Interviewer: The target is a bacterial bAvd-like domain-containing protein, with this sequence: MEDLKILQKTHDMILYGNICLKQFPRYEKHVMAANIRESMYRMLSLIIQANKKYYKKTTLQDIDVELDILRTFIRLAVDKELKYLSVSKYENWSKMLNEIGRMLGGWIKSAKK

The starting minibinder is: MSARELLYAFALAALRYLERYGGDDPEERRLIAEVRAEAERYRRSPEARESKRRGRRSVFEKAREFRKISGESRSGAVALARIYLRYVRAAR

The two are predicted to dock like this:
């Protein structure tokens, strides 16, 4: 059941992330915003794959890497030098990522291989 | 400071960590080589020359800040390295 819940939370995070990405400057839409969107969708794909695999530890660890990539991108986007993302949206997006991270940690613990 | 310059600071932070504490994983070593190549391309660019006039300390200060964000860990350094490559390749 944790795998179903993490899938729903990731879906919700992607919807929120896409709202945030609309506010990025035009020159970043095909660069930073596209990279962030790719990472979000790769996370979703890896979660779906992990749900189908018997041996899933490597796939779960790949999700963890994508999560760190997303955390780092949104930290870059909120940096005072760029301000592509407001502080309040950064905090909200970070909360969603942290919740997914906690679910992922539990999933990794419960996975045998 | 521009997004490209900030991402160069990512690359410096990642390289410093992985060169000092990285293992023998072939994929990681290939990642290091790719990041080093792209960072050198930026370093020799006109944009980097202009940034140097403004002061290299700001790049190093940001690299230290990003290291704190990564948690000074191997996984964090790998994340920074991948972010740099993804951005630079998308920007081409």
């Amino acid at each position: 059941m944790e795998d179903l819940k993490i899938l729903q939370k990731t879906h919700d995070m992607i919807l929120y992330g896409n709202i945030c990405l609309k506010q990025f400057p035009r020159y970043e839409k095909h660069v930073m915003a596209a990279n962030i969107r790719e990472s979000m969708y790769r996370m979703l794909s890896l979660i779906i794959q992990a749900n189908k695999k018997y041996y899933k530890k490597t796939t779960l660890q790949d999700i963890d890497v994508e999560l760190d990539i997303l955390r780092t991108f949104i930290r870059l986007a909120v940096d005072k030098e760029l301000k592509y993302l407001s502080v309040s949206k950064y905090e909200n997006w970070s909360k969603m990522l942290n919740e997914i991270g906690r679910m992922l940690g539990g999933w990794i613990k419960s996975a045998k291989k | 400071m521009s997004a490209r310059e900030l991402l160069y600071a990512f690359a410096l932070a990642a390289l410093r960590y992985l060169e000092r504490y990285g293992g023998d994983d072939p994929e990681e070593r290939r990642l290091i080589a790719e990041v080093r190549a792209e960072a050198e391309r930026y370093r020799r660019s006109p944009e980097a020359r202009e940034s140097k006039r403004r002061g290299r300390r700001s790049v190093f200060e940001k690299a230290r800040e990003f290291r704190k964000i990564s948690g000074e860990s191997r996984s964090g350094a790998v994340a920074l390295a991948r972010i740099y490559l993804r951005y630079v390749r998308a920007a081409r």

Designer: Nothing is measured in a lab: the structures are predicted, and each effect is called from how the model rates the interface.

Interviewer: What does A3M/Y87A do to the binder?

Designer: The modelled interaction gets weaker. The edits lengthen a side chain in helix 1 and remove an aromatic ring from helix 5. Neither design is placed reliably on the target, so contacts cannot explain the loss. The starting design remains the parent sequence.

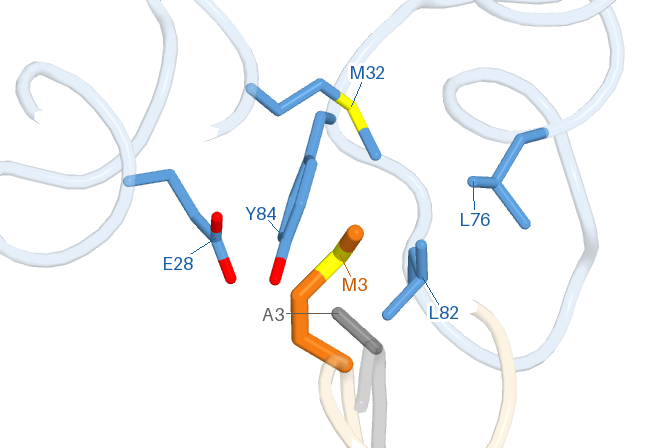
Binder edit A3M, with the old side chain in gray, the new one in orange, and target E28, M32, L76, L82 and Y84 in blue. These views use one predicted model apiece and draw its polar contacts as dashes; some don't hold up in repeat predictions, and the text doesn't count them.

Interviewer: How about A91L, in helix 5?

Designer: That mutant is a poorer predicted binder and is dropped. Leucine adds hydrophobic bulk near the binder's C terminus, but with no dependable arrangement before or after, I cannot say what it meets.

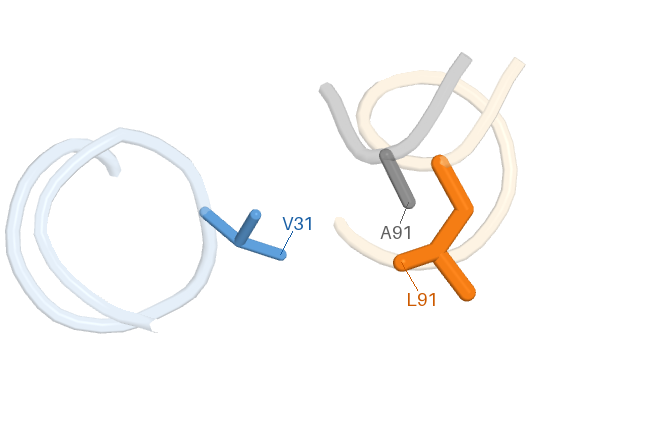
Binder edit A91L beside target V31.

Interviewer: What happens with E65F/I69P?

Designer: It gives a predicted loss. In binder helix 4, an acid becomes aromatic and an isoleucine becomes proline, which tends to disrupt helices. That could matter, but the edits come together and both complexes are uncertain, so neither edit can take the blame.

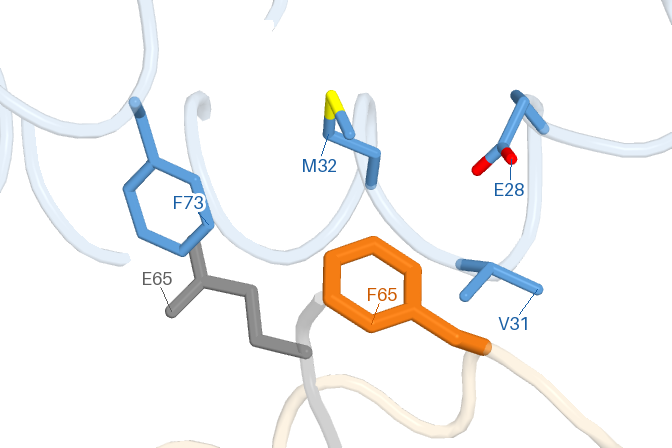
Binder edit E65F with target E28, V31, M32 and F73, the old binder laid onto the new pose.

Interviewer: And L6Y, in helix 1?

Designer: The modelled interaction weakens, so leucine stays. Tyrosine is larger and has a polar tip, but the model cannot settle where either version sits, which leaves the cause open.

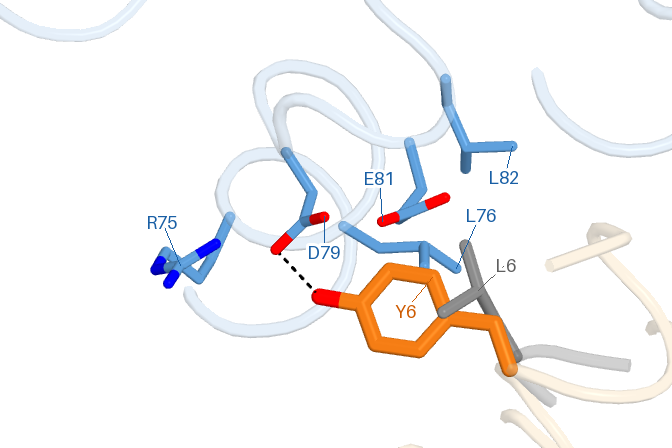
Binder edit L6Y among target R75, L76, D79, E81 and L82.

Interviewer: What about phenylalanine there, as part of L6F/L80Y?

Designer: This is also a poorer predicted binder, with no trustworthy contacts to compare. Neither mutant with a ring at binder position 6 helps, although here the new tyrosine in helix 5 could be responsible as well.

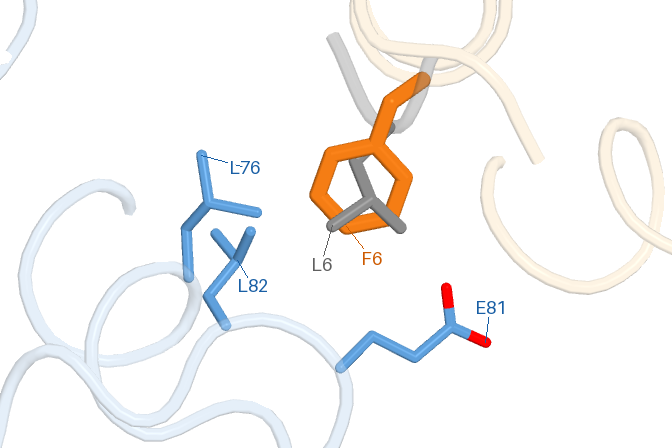
Binder edit L6F with target L76, E81 and L82.

Interviewer: E40R reverses a charge in helix 2. What follows?

Designer: The prediction is essentially unchanged, and the parent sequence stays. The original glutamate cannot be located reliably against the target, and the arginine finds no lasting partner there, which may be why the reversal matters so little.

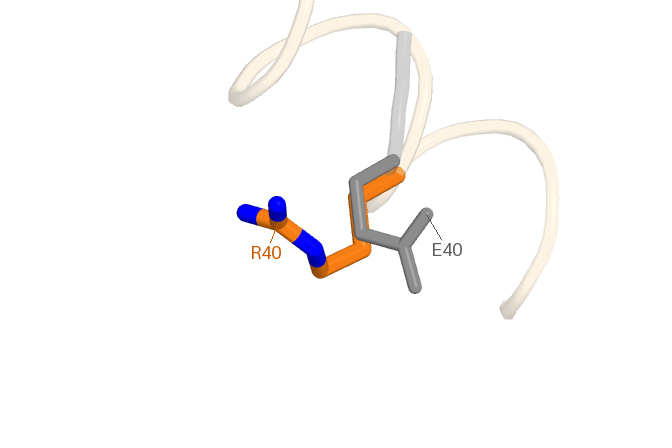
Binder edit E40R, with no target residue near enough to draw.

Interviewer: How does A3W/R86N fare?

Designer: It is a predicted loss. Binder helix 1 gains a bulky ring while helix 5 gives up a positive charge. The placement is uncertain in both designs, and the effects of the edits cannot be separated.

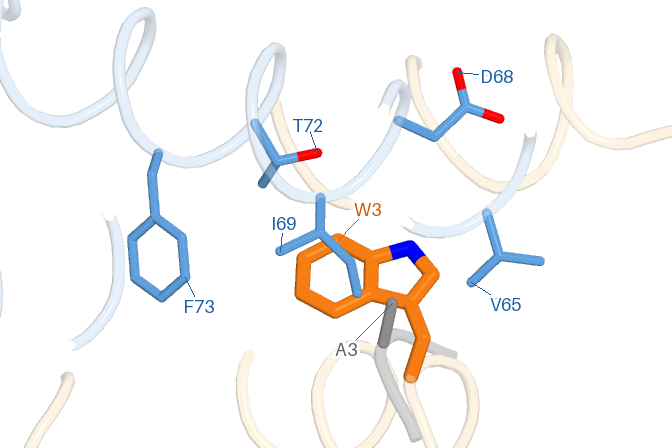
Binder edit A3W with target V65, D68, I69, T72 and F73, the old binder laid onto the new pose.

Interviewer: And R82P?

Designer: The modelled interaction gets weaker. Proline lacks the backbone hydrogen that helical hydrogen bonding needs, so it may distort binder helix 5. That is an inference from general chemistry, since neither design offers reliable contacts.

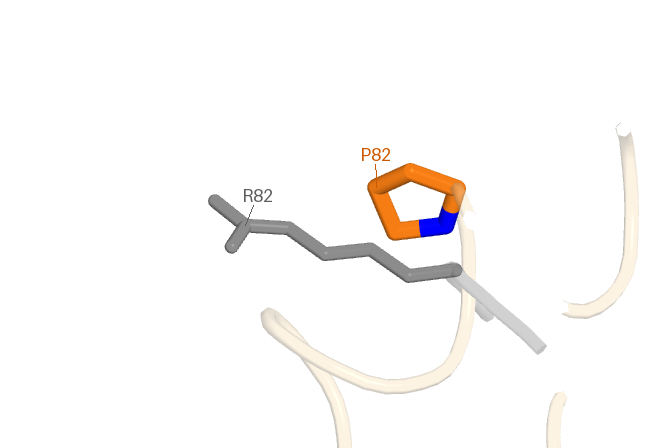
Binder edit R82P, the old binder laid onto the new pose, with no target residue close enough to show.

Interviewer: What does F10Y do, in helix 1?

Designer: It makes a better predicted binder. The phenylalanine version has no settled position on the target, whereas binder Y10 rests against T72 and L76 on a target helix. The only addition is a hydroxyl, so a ring with a polar tip plausibly suits a patch combining polar threonine with hydrophobic leucine. This mutant becomes the parent sequence.

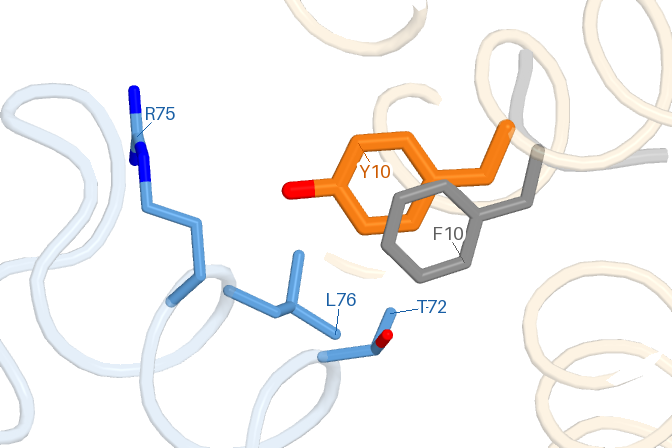
Binder edit F10Y with target T72, R75 and L76.

Interviewer: What about S2T, in the binder's opening loop?

Designer: The modelled interaction holds level, and the edit is not kept. Serine only grazes target L82, and threonine does the same, so its extra methyl group seems to find little to do.

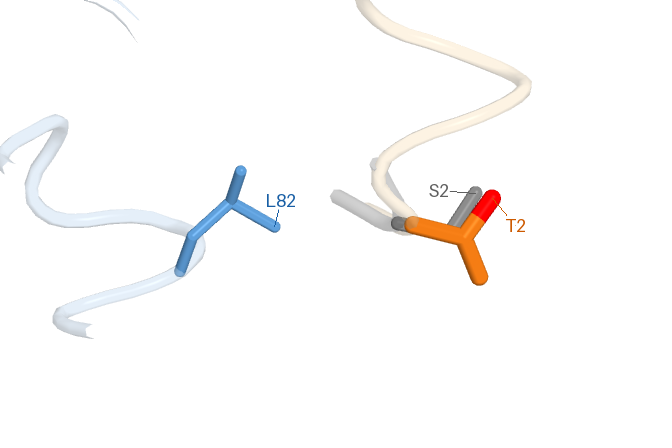
Binder edit S2T beside target L82.

Interviewer: How does Y87L turn out, in helix 5?

Designer: It is a predicted loss. In the parent sequence, binder Y87 hydrogen bonds to target E28 and lies against target E28, V31 and M32. With leucine, the model no longer places the binder reliably. Leucine is hydrophobic but has neither the reach nor the hydroxyl of tyrosine, and either could matter.

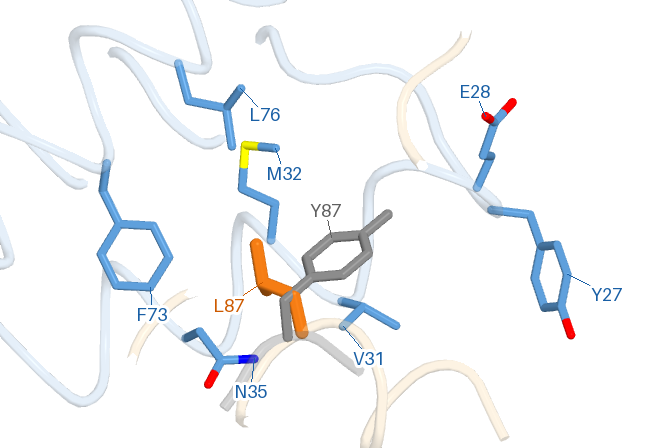
Binder edit Y87L with target residues including E28, V31, M32 and F73.

Interviewer: And phenylalanine at that position, Y87F?

Designer: The modelled interaction gets much weaker, and the arrangement becomes uncertain. Phenylalanine keeps the ring but cannot make the hydrogen bond to target E28, which suggests that the hydroxyl matters in this parent sequence. The contacts do not explain why it costs more than leucine does.

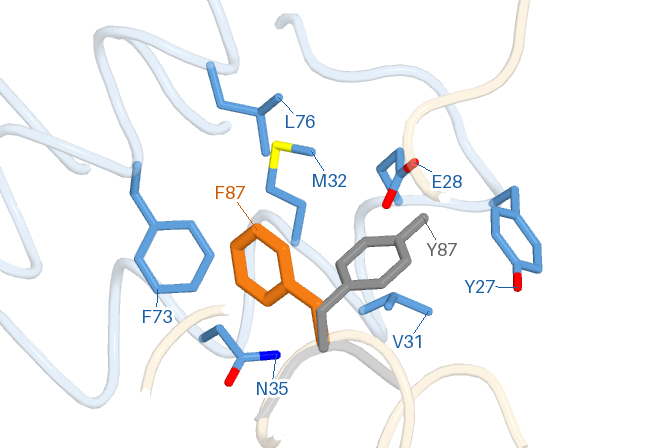
Binder edit Y87F with target residues including E28, V31 and M32, the mutant laid onto the earlier design's pose.

Interviewer: What about a polar side chain, with Y87N?

Designer: That mutant is a poorer predicted binder, again without a dependable placement. Asparagine can form hydrogen bonds, but it is probably too short to stand in for tyrosine at target E28, and it offers little hydrophobic surface to target V31 and M32. Polarity alone appears insufficient.

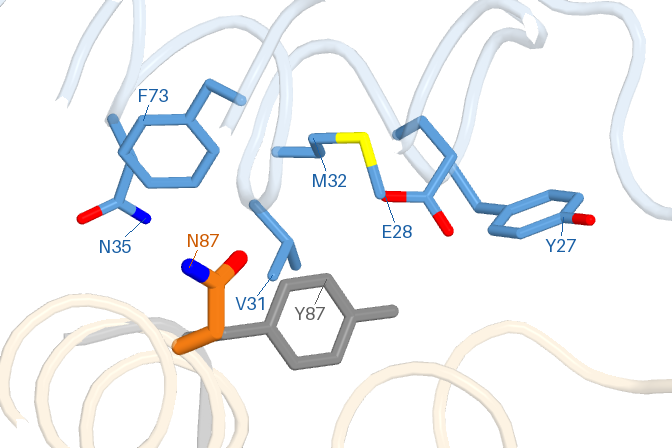
Binder edit Y87N among target Y27, E28, V31, M32, N35 and F73.

Interviewer: What comes of A91E?

Designer: The result is a predicted loss. Binder A91 just brushes target Y27 and V31, and with glutamate the complex is no longer well defined. A charge may sit badly beside those side chains. Since leucine also loses here in the starting design, though, added size is a possible cause common to both.

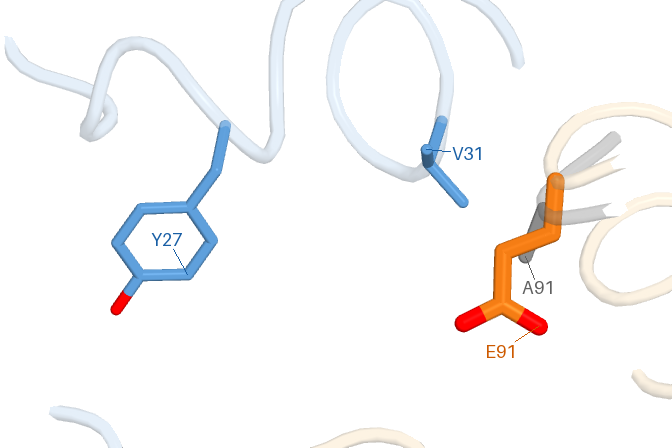
Binder edit A91E beside target Y27 and V31.

Interviewer: And the pair K62H/Y87D?

Designer: The modelled interaction weakens, so the parent sequence still carries only F10Y. Binder K62, in helix 4, forms a salt bridge with target D79 that a mostly neutral histidine is unlikely to match. Aspartate at binder position 87 removes the ring and could repel target E28. Either edit might be responsible, and the mutant's contacts are too uncertain to decide.

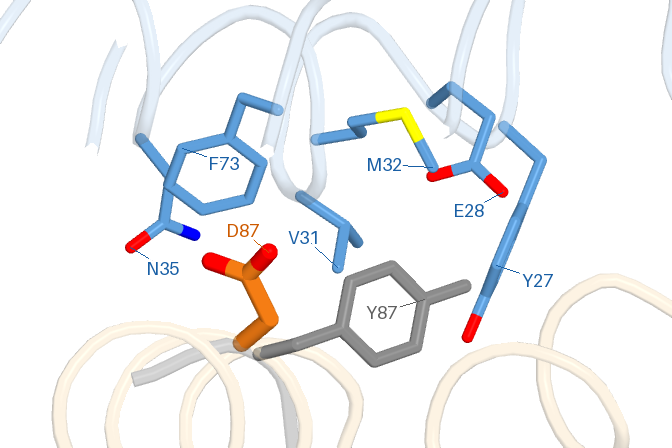
Binder edit Y87D with target residues including E28, V31 and M32, the mutant laid onto the earlier design's pose.

Interviewer: F60R/S70D puts two charges into helix 4. What is the effect?

Designer: It brings a large predicted gain, and both edits join the parent sequence. Binder S70 has no consistent target partner, but D70 forms a salt bridge with target R75. Binder position 60 makes no sustained contact as either phenylalanine or arginine.

Elsewhere, binder R86 gives up a hydrogen bond to target S39 and settles against target I69. Binder A3 loses its packing with target L82, and binder E65 loses its salt bridge to target R75. The new charge pair is a plausible contributor, but neither edit is tested alone, and F60R could act indirectly through the binder's own fold.

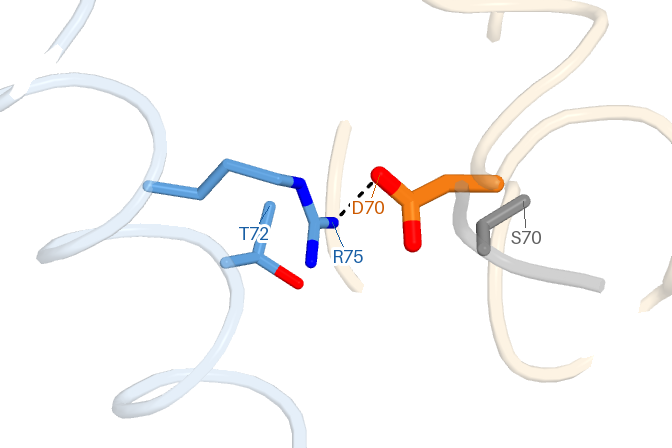
Binder edit S70D with target T72 and R75.

Interviewer: What does I83T do, in helix 5?

Designer: The modelled interaction gets much stronger, and this mutant becomes the parent sequence. Binder I83 lies against target I69, T72 and F73, while the smaller threonine keeps only T72 and F73. New packing appears between binder R82 and target V65, binder R86 and target F73, and binder A3 and target L82. My inference is that less bulk lets the surrounding residues seat better.

Meanwhile, binder A90 leaves target V31, and binder Y87 loses both its hydrogen bond and its packing with target E28. That bond therefore seems dispensable in this arrangement.

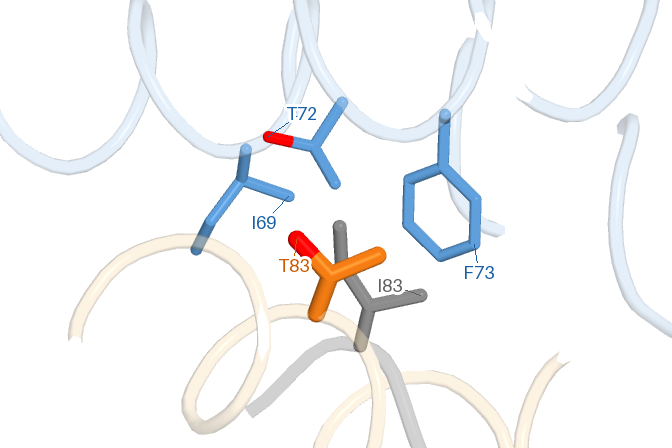
Binder edit I83T with target I69, T72 and F73.

Interviewer: How does L7I/D70R compare?

Designer: It is about as good a predicted binder, so the parent sequence stays. In helix 1, binder position 7 touches target L76 as either leucine or isoleucine. Binder R70 rests against target R71, and the aspartate's salt bridge to target R75 is gone.

However, binder E65 pairs with target R75 again, binder L6 gains contact with target D79, and binder Y10 hydrogen bonds to the backbone of target L76. These may offset the lost bridge, though the paired edits hide their individual effects.

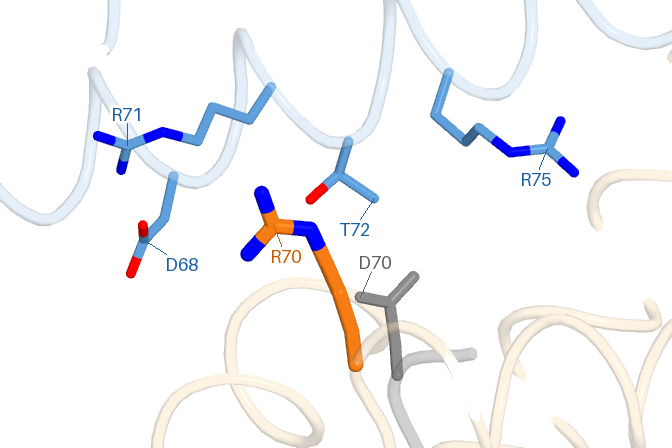
Binder edit D70R with target D68, R71, T72 and R75.

Interviewer: Which design comes out best overall?

Designer: The one carrying F10Y/F60R/S70D/I83T. It is a far better predicted binder than the start, and its interface is modelled with confidence. Its sequence is: MSARELLYAYALAALRYLERYGGDDPEERRLIAEVRAEAERYRRSPEARESKRRGRRSVREKAREFRKIDGESRSGAVALARTYLRYVRAAR

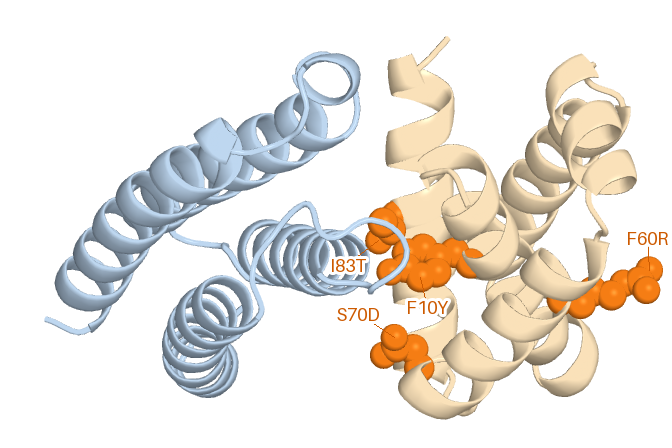
The whole final complex, with the target in pale blue, the binder in pale orange, and side chains that differ from the start as orange spheres.

Interviewer: What does this target want from a binder?

Designer: The predictions favor covering the target helix around T72, F73 and L76, with complementary charges nearby. In binder helix 1, they prefer tyrosine to phenylalanine at position 10. In the final complex it lies against target T72 and L76 and hydrogen bonds to the T72 backbone. Binder L6 and L7 add aliphatic contact with target L76, and the small binder A3 meets target L82.

In binder helix 5, they favor threonine over isoleucine at 83, facing target T72 and F73. Binder Y87 covers target V31, M32 and F73. Long arginines complete this face: binder R82 lies along target V65 and I69, while binder R86 touches target I69 and F73 and forms a salt bridge with target E66.

Binder helix 4 supplies charge pairs, with K62 meeting target D79 and an acid meeting target R75. That acid is binder D70 in the best design, although binder E65 takes the role in a comparable mutant.

The predictions discourage replacing binder Y87, even with phenylalanine, enlarging binder A91, or putting tyrosine at binder position 6 or proline into the contacting helices, with the caution that those edits are all judged in earlier parent sequences.